# Mutating an antibody against an Aspergillus UBX domain-containing protein

Target sequence, from an Aspergillus UBX domain-containing protein: MSDRKRVIIRFDWDKFNDVNEKVINIIREDTGTDQFIVQPSYPPVYHPPPLSEDAIEKLKALDGVQLTFPDDEE

Starting antibody Fv, with heavy (HC) and light (LC) chains each numbered sequentially: VH: QVQLQQSGPELVKPGASVKISCKASGYTFTDDDMNWVKQRPGQGLEWIGRIIVALDIINYSEKFKGKATLTADKSSSTAYMHLSSLTSVDSAVYFCARINILGAELQGVMYWGQGTSVTVSS VL: DILLTQSPAILSVSPGERVSLSCRASQSIVNNLHWYQQRTNGSPRPLIKYASTLESGIPSRFSGSGSGTDFTLNINSVESEDIADYFCQQSFSLPYTFGAGTKLELK

In silico complex, binder last:
């Protein structure tokens, strides 16, 4: 719970409109803000503040949401 | 008041390089991306690339890979574009243009600098 | 790359007329279409963002409409200061692209 990870959030083109509000709400509830860097595109790419494990699990459960973890070594 | 102030006109010879600056004021430099656009008479506007300042993410149009190099200096709120191996087709007006990218609401539209004329003469 | 086709290339009108400028995209860009005005020797000035949202400080005679592939910029009563080139630009995907423009002339 105390460890937070940077995550990059992408969307499936055809599911963005259905899922975006849920994604924003998860970020807002977890971090206290919806003011984060958004790469301009359609769908947009979200660079939120570091997220808790609980928020990451909620995001993973959403259909059409793709997560990348830039701090993981590969 | 938000402003983008570009460096002055350049007259250079073929094969030379040029570095154009774009100094931002009146907003938080790291809240935006900085785009570069080429305009030649009769050729319209061509997007060269952008740098997302907060993330150091750089994207180039395929046409300008190897020609343009984008950098930014957060301490001076200045973006730079380096153009290499200049030829006559590189003669153009070059604009920097910012888009506000902070927030999940709709991204803004481009706000443009005054342009920098580059003339490659021989 | 997403091609934006603007028409007409040149539009000559009298002051006070209504005009419509077309921008068509080679694929759906939803509403990711922006309009700019560029006067001679000037920088592009944003007019409309996301197809229909008027930029702050832009006169209400300007409006935009459309979604998907077909977009329109309207000027409901052209004034002499509106002599300029008008460009559309898409932000749907990289590389960003621009239309070739419509040149608006009076008389």
């Amino acid at each position: 719970m105390s460890d937070r990870k940077r995550v990059i959030i992408r969307f499936d083109w055809d599911k963005f409109n259905d899922v975006n509000e849920k994604v924003i709400n998860i970020i807002r509830e977890d971090t206290g803000t919806d003011q984060f860097i958004v790469q301009p595109s359609y769908p947009p790419v979200y660079h939120p503040p570091p997220l808790s494990e609980d928020a990451i699990e909620k995001l993973k459960a959403l259909d059409g949401v793709q997560l990348t973890f830039p701090d993981d070594e590969e | 008041q938000v402003q983008l102030q570009q460096s002055g006109p350049e007259l250079v010879k073929p094969g030379a390089s040029v570095k154009i600056s774009c100094k931002a004021s009146g907003y938080t430099f790291t809240d935006d991306d900085m785009n570069w656009v080429k305009q030649r008479p009769g050729q319209g506007l061509e997007w060269i690339g952008r740098i997302i300042v907060a993330l150091d993410i750089i994207n180039y149009s395929e046409k300008f890979k190897g020609k343009a190099t984008l950098t930014a200096d957060k301490s001076s709120s200045t973006a730079y574009m380096h153009l290499s191996s200049l030829t006559s087709v590189d003669s153009a007006v070059y604009f920097c243009a910012r888009i506000n990218i902070l927030g999940a609401e709709l991204q803004g539209v481009m706000y443009w600098g005054q342009g920098t004329s580059v003339t490659v003469s021989s | 790359d997403i091609l934006l086709t603007q028409s007409p290339a040149i539009l000559s009108v009298s002051p006070g007329e209504r005009v419509s400028l077309s921008c068509r995209a080679s694929q759906s860009i939803v509403n990711n279409l922006h309009w700019y005005q560029q006067r001679t020797n000037g920088s592009p000035r944003p007019l409309i963002k996301y197809a229909s949202t008027l930029e702050s400080g832009i006169p209400s005679r300007f409006s935009g409409s459309g979604s998907g592939t077909d977009f329109t910029l309207n000027i409901n009563s052209v004034e002499s200061e509106d002599i300029a080139d008008y460009f559309c630009q898409q932000s749907f995907s990289l590389p960003y692209t621009f239309g070739a423009g419509t040149k608006l002339e009076l008389k």

All structures and outcomes here are computed by a prediction model, and none was measured in a lab.

## Variant 1

What happens with phenylalanine in place of HC Leu55 and glutamate in place of HC Gly103?

Result: The variant ranks far worse than its parent, the starting design. In the parent, HC Leu55 in CDR-H2 rests against target Ile37 and His47, while HC Gly103 in CDR-H3 forms a backbone hydrogen bond with target Phe36. Larger side chains may crowd either site, but the model cannot place this variant reliably.

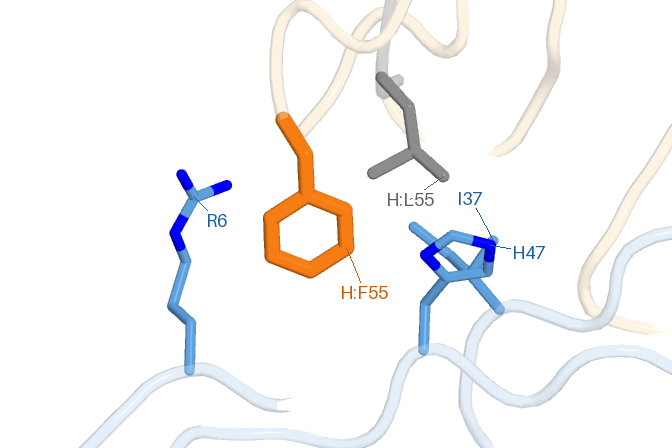
Phenylalanine in place of HC Leu55 near target Arg6, Ile37 and His47, with the old side chain gray, the new one orange and target residues blue. In every panel, a dashed line is a polar contact in that particular model; a bond that most other predictions lack is treated as absent in the text.

## Variant 2

How does CDR-H3 respond to aspartate in place of HC Ile101 and serine in place of HC Gln107?

Result: By the model, binding is far less likely, and no dependable complex emerges. HC Ile101 normally covers target Ile37 and Pro40 and pairs backbones with target Val38, whereas HC Gln107 only grazes that valine. A charge on this nonpolar patch is the likelier culprit, though neither mutation is tested alone.

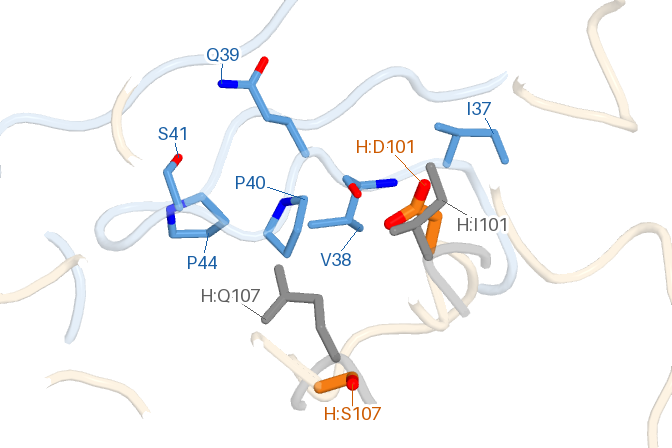
Aspartate in place of HC Ile101 and serine in place of HC Gln107, near target Ile37, Val38 and Pro40.

## Variant 3

What does glutamine do in place of both HC Leu102 and HC Gly103?

Result: This pair ranks worse. The leucine lies against target Gln35 and Phe36, but HC Gln102 keeps only the Phe36 contact. HC Gln103 preserves the backbone bond without adding packing, so reduced nonpolar contact may explain the decline.

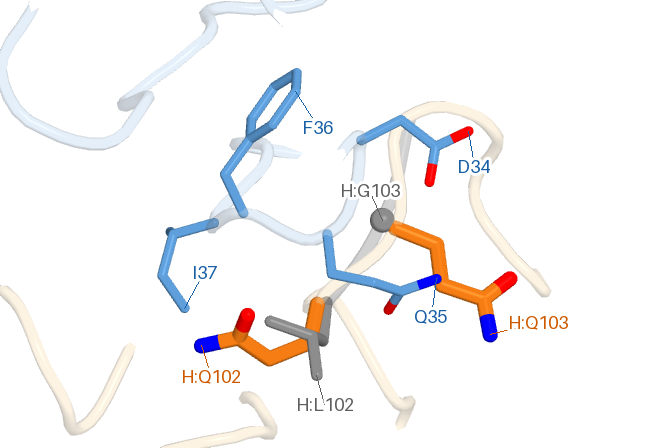
Glutamines in place of HC Leu102 and Gly103, near target Gln35 and Phe36.

## Variant 4

What about arginine in place of both HC Leu102 and HC Gly103?

Result: The variant ranks worse. HC Arg103 keeps the backbone bond and spreads over target Ile24, Asp34, Gln35, Phe36 and Val38. However, HC Arg102 loses target Phe36, and HC Ala104 loses target Ile24. Contacts from a flexible, charged side chain apparently do not repay the lost hydrophobic packing.

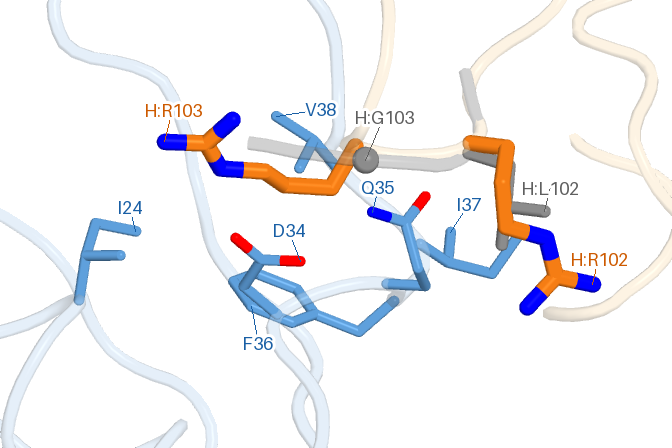
Arginines in place of HC Leu102 and Gly103, near target Ile24, Asp34, Gln35 and Phe36.

## Variant 5

How does the design fare with leucine in place of HC Ile101 and histidine in place of LC Asn32?

Result: It ranks better and becomes the parent, carrying both mutations forward. HC Leu101 retains the packing against target Ile37 and Pro40 and the bond to Val38. In CDR-L1, LC His32 meets target Tyr42, as asparagine did. Leucine's shape or histidine's ring may fit more snugly, but the unchanged contacts do not explain the gain.

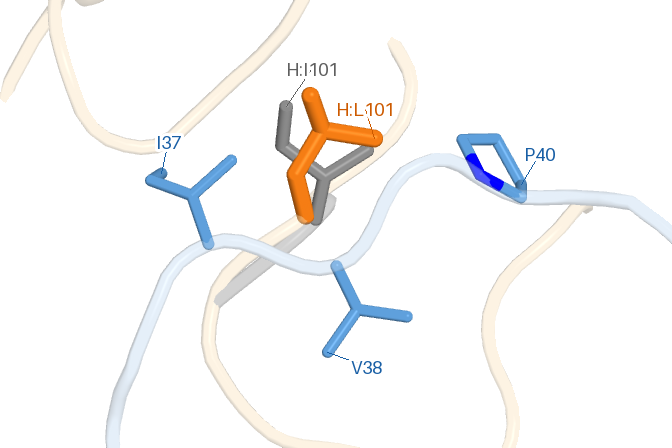
Leucine in place of HC Ile101, near target Ile37, Val38 and Pro40.

## Variant 6

What follows from tyrosine in place of HC Arg50 and glutamate in place of HC Leu101?

Result: The model finds binding far less likely and settles on no reliable arrangement. HC Arg50, in CDR-H2, only skims target Gln39 in the parent. As in variant 2, suspicion falls mainly on an acid facing the nonpolar target residues Ile37 and Pro40.

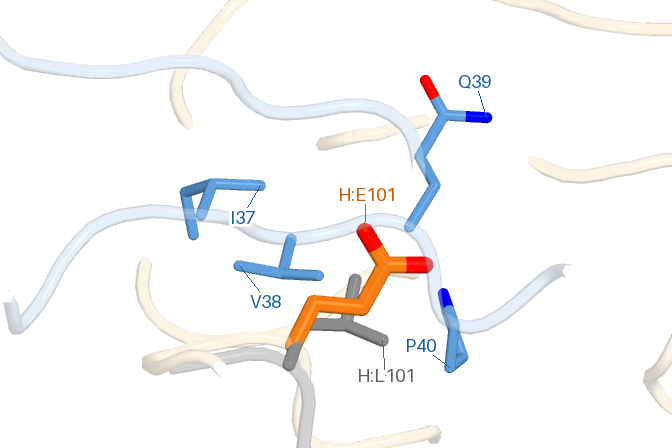
Glutamate in place of HC Leu101, near target Ile37, Val38, Gln39 and Pro40.

## Variant 7

What is the effect of serine in place of HC Gly103 and leucine in place of LC Phe92?

Result: Together they rank far worse. HC Ser103 loses the backbone bond to target Phe36. In CDR-L3, LC Leu92 still touches target Tyr42, but gives up the backbone bond to it and the contact with target Trp13. Loosening two loops at once could account for the drop.

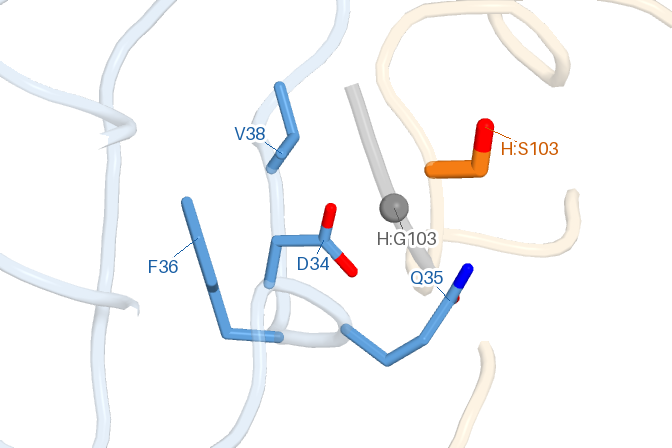
Serine in place of HC Gly103, near target Gln35, Phe36 and Val38.

## Variant 8

How does tryptophan in place of HC Leu102, with aspartate in place of HC Gly103, compare with the parent?

Result: It ranks worse. The tryptophan keeps target Gln35 and Phe36 and also reaches Ile37, but HC Asp103 loses the backbone bond and merely brushes target Gln35. The larger ring seemingly cannot offset a poorer fit next door.

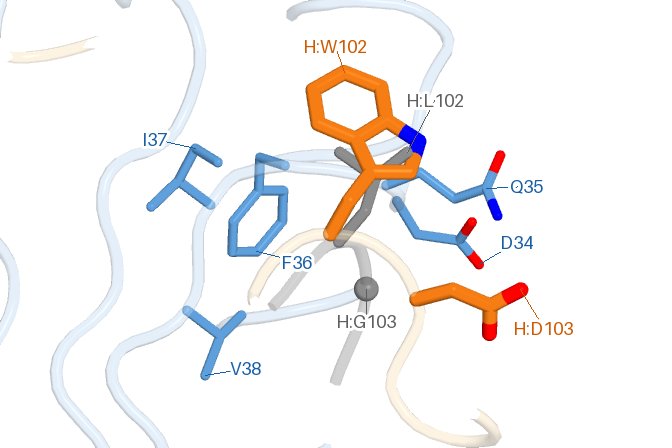
Tryptophan in place of HC Leu102 and aspartate in place of HC Gly103, near target Gln35, Phe36 and Ile37.

## Variant 9

What comes of methionine in place of HC Leu55 and isoleucine in place of LC His32?

Result: The variant is less likely to bind, by the model. In this parent HC Leu55 rests only on target His47, and methionine adds Ile37. HC Leu101 gains packing against target Val38, and LC Ile32 still meets target Tyr42. These contacts leave the decline unexplained, although losing a ring beside the tyrosine might matter.

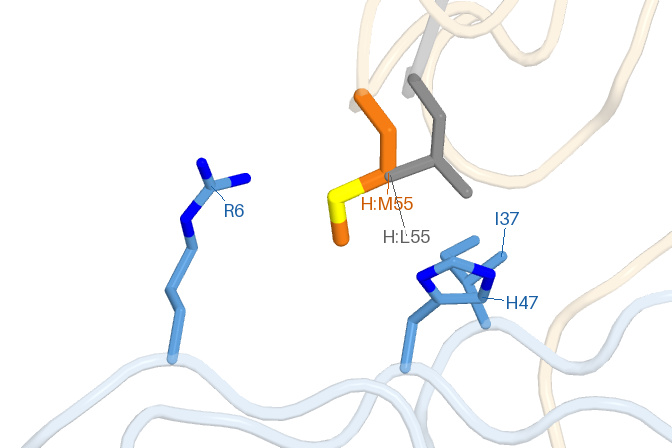
Methionine in place of HC Leu55, near target Arg6, Ile37 and His47.

## Variant 10

Where does alanine in place of HC Gly103, with asparagine in place of LC Phe92, leave the design?

Result: It ranks about the same, and the parent stays. HC Ala103 has no lasting target contact, and HC Leu102 loses target Gln35. LC Asn92 gives up packing against target Trp13 and Tyr42 but keeps the backbone bond to Tyr42. That bond may distinguish it from variant 7, though why the losses cost so little is unclear.

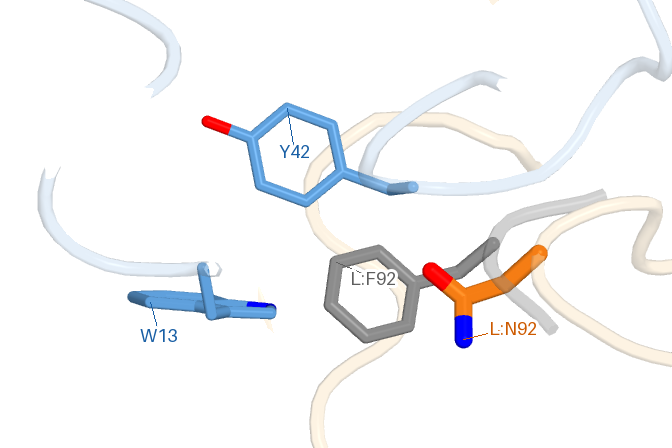
Asparagine in place of LC Phe92, near target Trp13 and Tyr42.

## Variant 11

What happens with valine in place of HC Ala104 and arginine in place of LC Val30?

Result: By the model, binding is more likely, and both mutations pass into the new parent. HC Val104 keeps alanine's contact with target Ile24 and extends to Asp34 and Phe36. LC Arg30 reaches target Tyr42, whereas the previous parent's valine has no stable contact. Extra nonpolar bulk in CDR-H3, longer reach in CDR-L1, or both may be responsible.

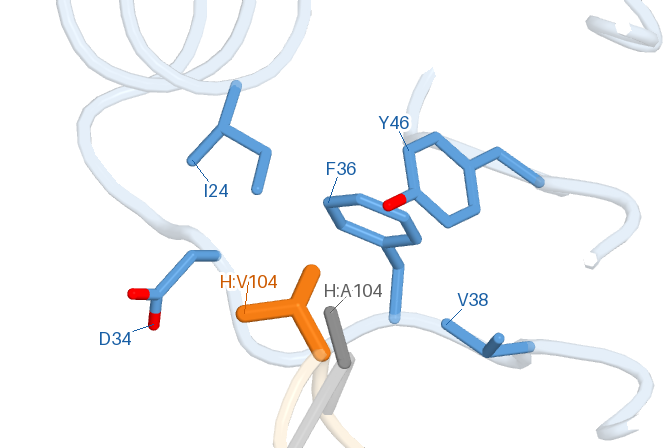
Valine in place of HC Ala104, near target Ile24, Asp34 and Phe36.

## Variant 12

How do serine in place of HC Thr30 and valine in place of HC Leu55 fare?

Result: The combination ranks worse. In CDR-H1, serine grazes target Ile37 just as threonine does. HC Val55 keeps target His47 and adds Ile37, so no lost contact accounts for the outcome. The shorter, beta-branched valine may simply fit less well.

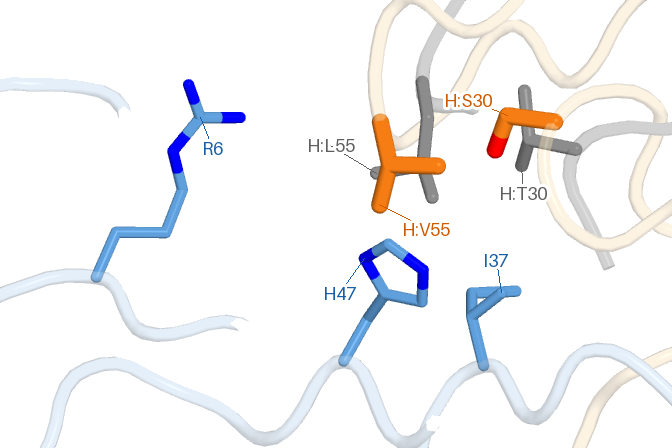
Serine in place of HC Thr30 and valine in place of HC Leu55, near target Ile37 and His47.

## Variant 13

What do lysine in place of HC Leu101 and tyrosine in place of LC His32 do?

Result: They rank far worse, with no trustworthy placement on the target. In the parent, LC His32 lies against target Tyr42 and hydrogen-bonds to the Pro40 backbone, an arrangement the bulkier tyrosine might upset. Alongside variants 2 and 6, the outcome suggests that HC position 101 tolerates neither charge.

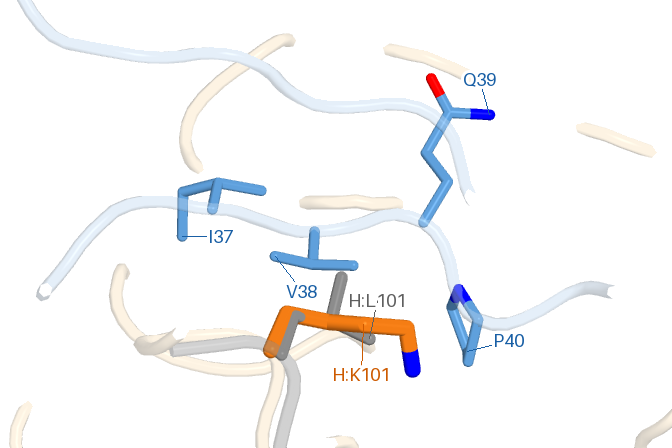
Lysine in place of HC Leu101, near target Ile37, Val38 and Pro40.

## Variant 14

What about tyrosine in place of HC Leu102 and valine in place of HC Gly103?

Result: Binding is predicted to be far less likely. The tyrosine preserves leucine's contacts, but HC Val103 loses the bond to target Phe36, and HC Val104 comes away from target Ile24 and Phe36. A branched residue may be unable to adopt glycine's backbone shape, displacing its neighbour.

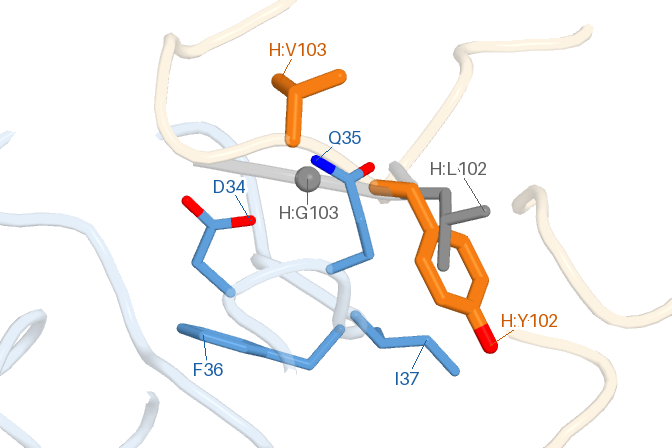
Tyrosine in place of HC Leu102 and valine in place of HC Gly103, near target Asp34, Gln35 and Phe36.

## Variant 15

How does the design respond to methionine in place of HC Asp31 and leucine in place of HC Gly103?

Result: It ranks far worse despite several new contacts. HC Met31, in CDR-H1, settles against target Ile37, and HC Leu103 against target Phe36 and Val38 with its backbone bond intact. Meanwhile HC Val104 loses target Ile24 and Phe36, and HC Ile52 loses target Gln39. The added bulk seems to displace more useful packing.

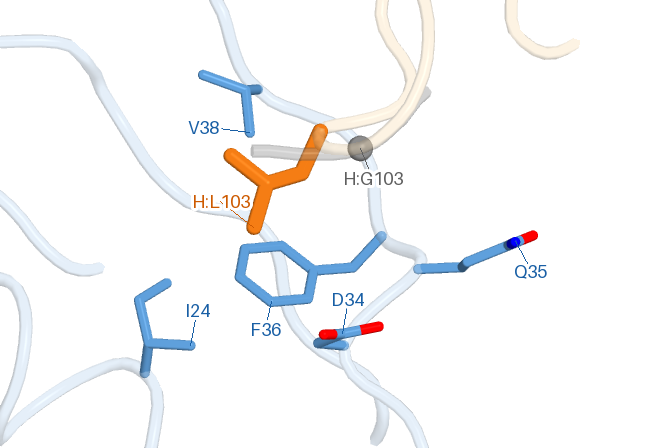
Leucine in place of HC Gly103, near target Ile24, Phe36 and Val38.

## Variant 16

What follows from glutamine in place of HC Asp31 and threonine in place of HC Ile52?

Result: This variant ranks far worse. HC position 31 remains at the fringe of target Ile37. In CDR-H2, HC Ile52 presses against target Gln39, which the smaller, polar threonine hardly reaches. That loss is the likelier cause, even though HC Leu101 gains packing against target Val38.

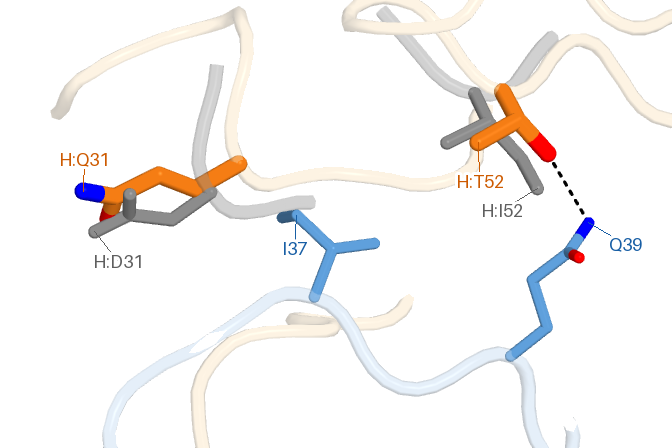
Glutamine in place of HC Asp31 and threonine in place of HC Ile52, near target Ile37 and Gln39.

## Variant 17

How does CDR-L3 respond to arginine in place of LC Ser91 and tyrosine in place of LC Phe92?

Result: The model rates binding less likely. LC Tyr92 keeps the packing and backbone bond with target Tyr42 and adds a hydrogen bond to Trp13. LC Arg91, like serine, only skims target Pro40 and Ser41. The contacts reveal no loss, but accommodating a large, charged side chain may carry a cost.

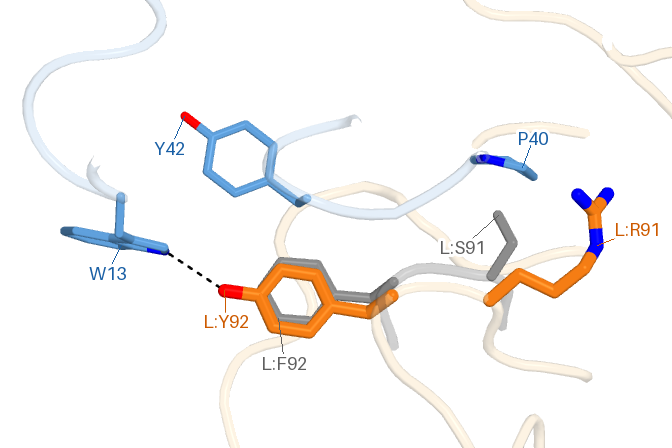
Arginine in place of LC Ser91 and tyrosine in place of LC Phe92, near target Trp13, Pro40 and Tyr42.

## Variant 18

What is the effect of valine in place of HC Arg50 and arginine in place of HC Leu55?

Result: The pair ranks worse. HC Val50 loses a faint contact with target Gln39. HC Arg55 hydrogen-bonds to the backbone of target His47 but lies against target Arg6, where repulsion between positive charges may outweigh the new bond.

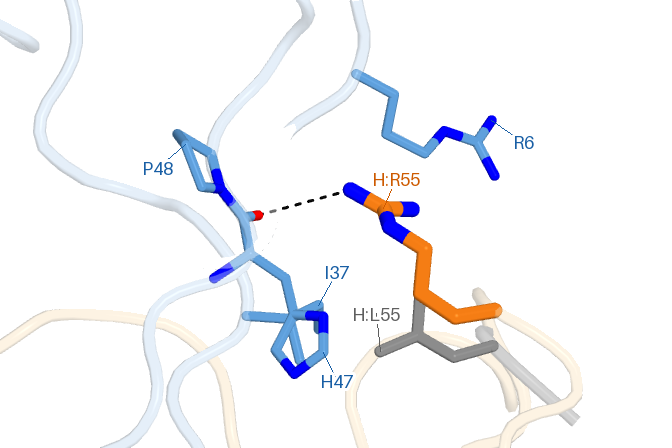
Arginine in place of HC Leu55, near target Arg6 and His47.

## What the target wants

The best design overall is variant 11: VH: QVQLQQSGPELVKPGASVKISCKASGYTFTDDDMNWVKQRPGQGLEWIGRIIVALDIINYSEKFKGKATLTADKSSSTAYMHLSSLTSVDSAVYFCARINLLGVELQGVMYWGQGTSVTVSS VL: DILLTQSPAILSVSPGERVSLSCRASQSIRNHLHWYQQRTNGSPRPLIKYASTLESGIPSRFSGSGSGTDFTLNINSVESEDIADYFCQQSFSLPYTFGAGTKLELK

It carries HC Leu101, HC Val104, LC Arg30 and LC His32. It ranks far better than the start, and its interface is predicted with moderate confidence.

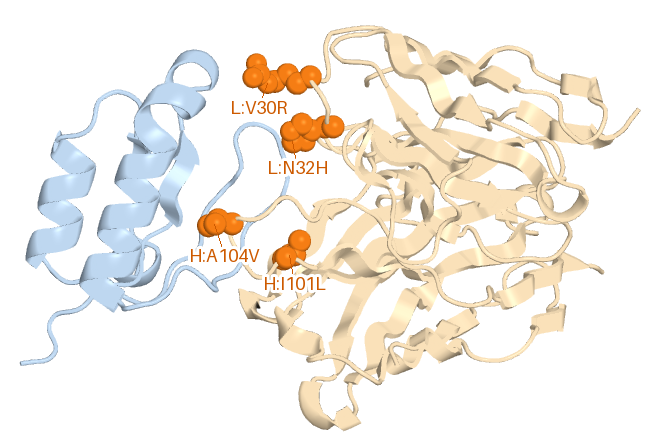
The final complex, with the target pale blue, the binder pale orange and side chains that differ from the start as orange spheres.

Because mutations come in pairs, preferences at single positions are inferences. The predictions favor a CDR-H3 that pairs backbones with target Phe36 and Val38 and surrounds them with nonpolar side chains: HC Leu101 on target Ile37 and Pro40, HC Leu102 on target Gln35 and Phe36, and HC Val104 on target Ile24, Asp34 and Phe36. Glycine suits HC position 103, with alanine tolerated in one pairing.

In CDR-H2, they favor hydrophobic HC Ile52, Ala54 and Leu55 against target Gln39, Ile37 and His47, respectively. Around target Tyr42, they favor the long LC Arg30, the ring of LC His32 and a backbone bond from LC position 92.

The predictions argue against charge at HC position 101, anything larger than alanine at HC position 103, a small polar residue at HC position 52, and positive charge beside target Arg6. They also disfavor extra bulk that gains contacts by displacing existing hydrophobic packing.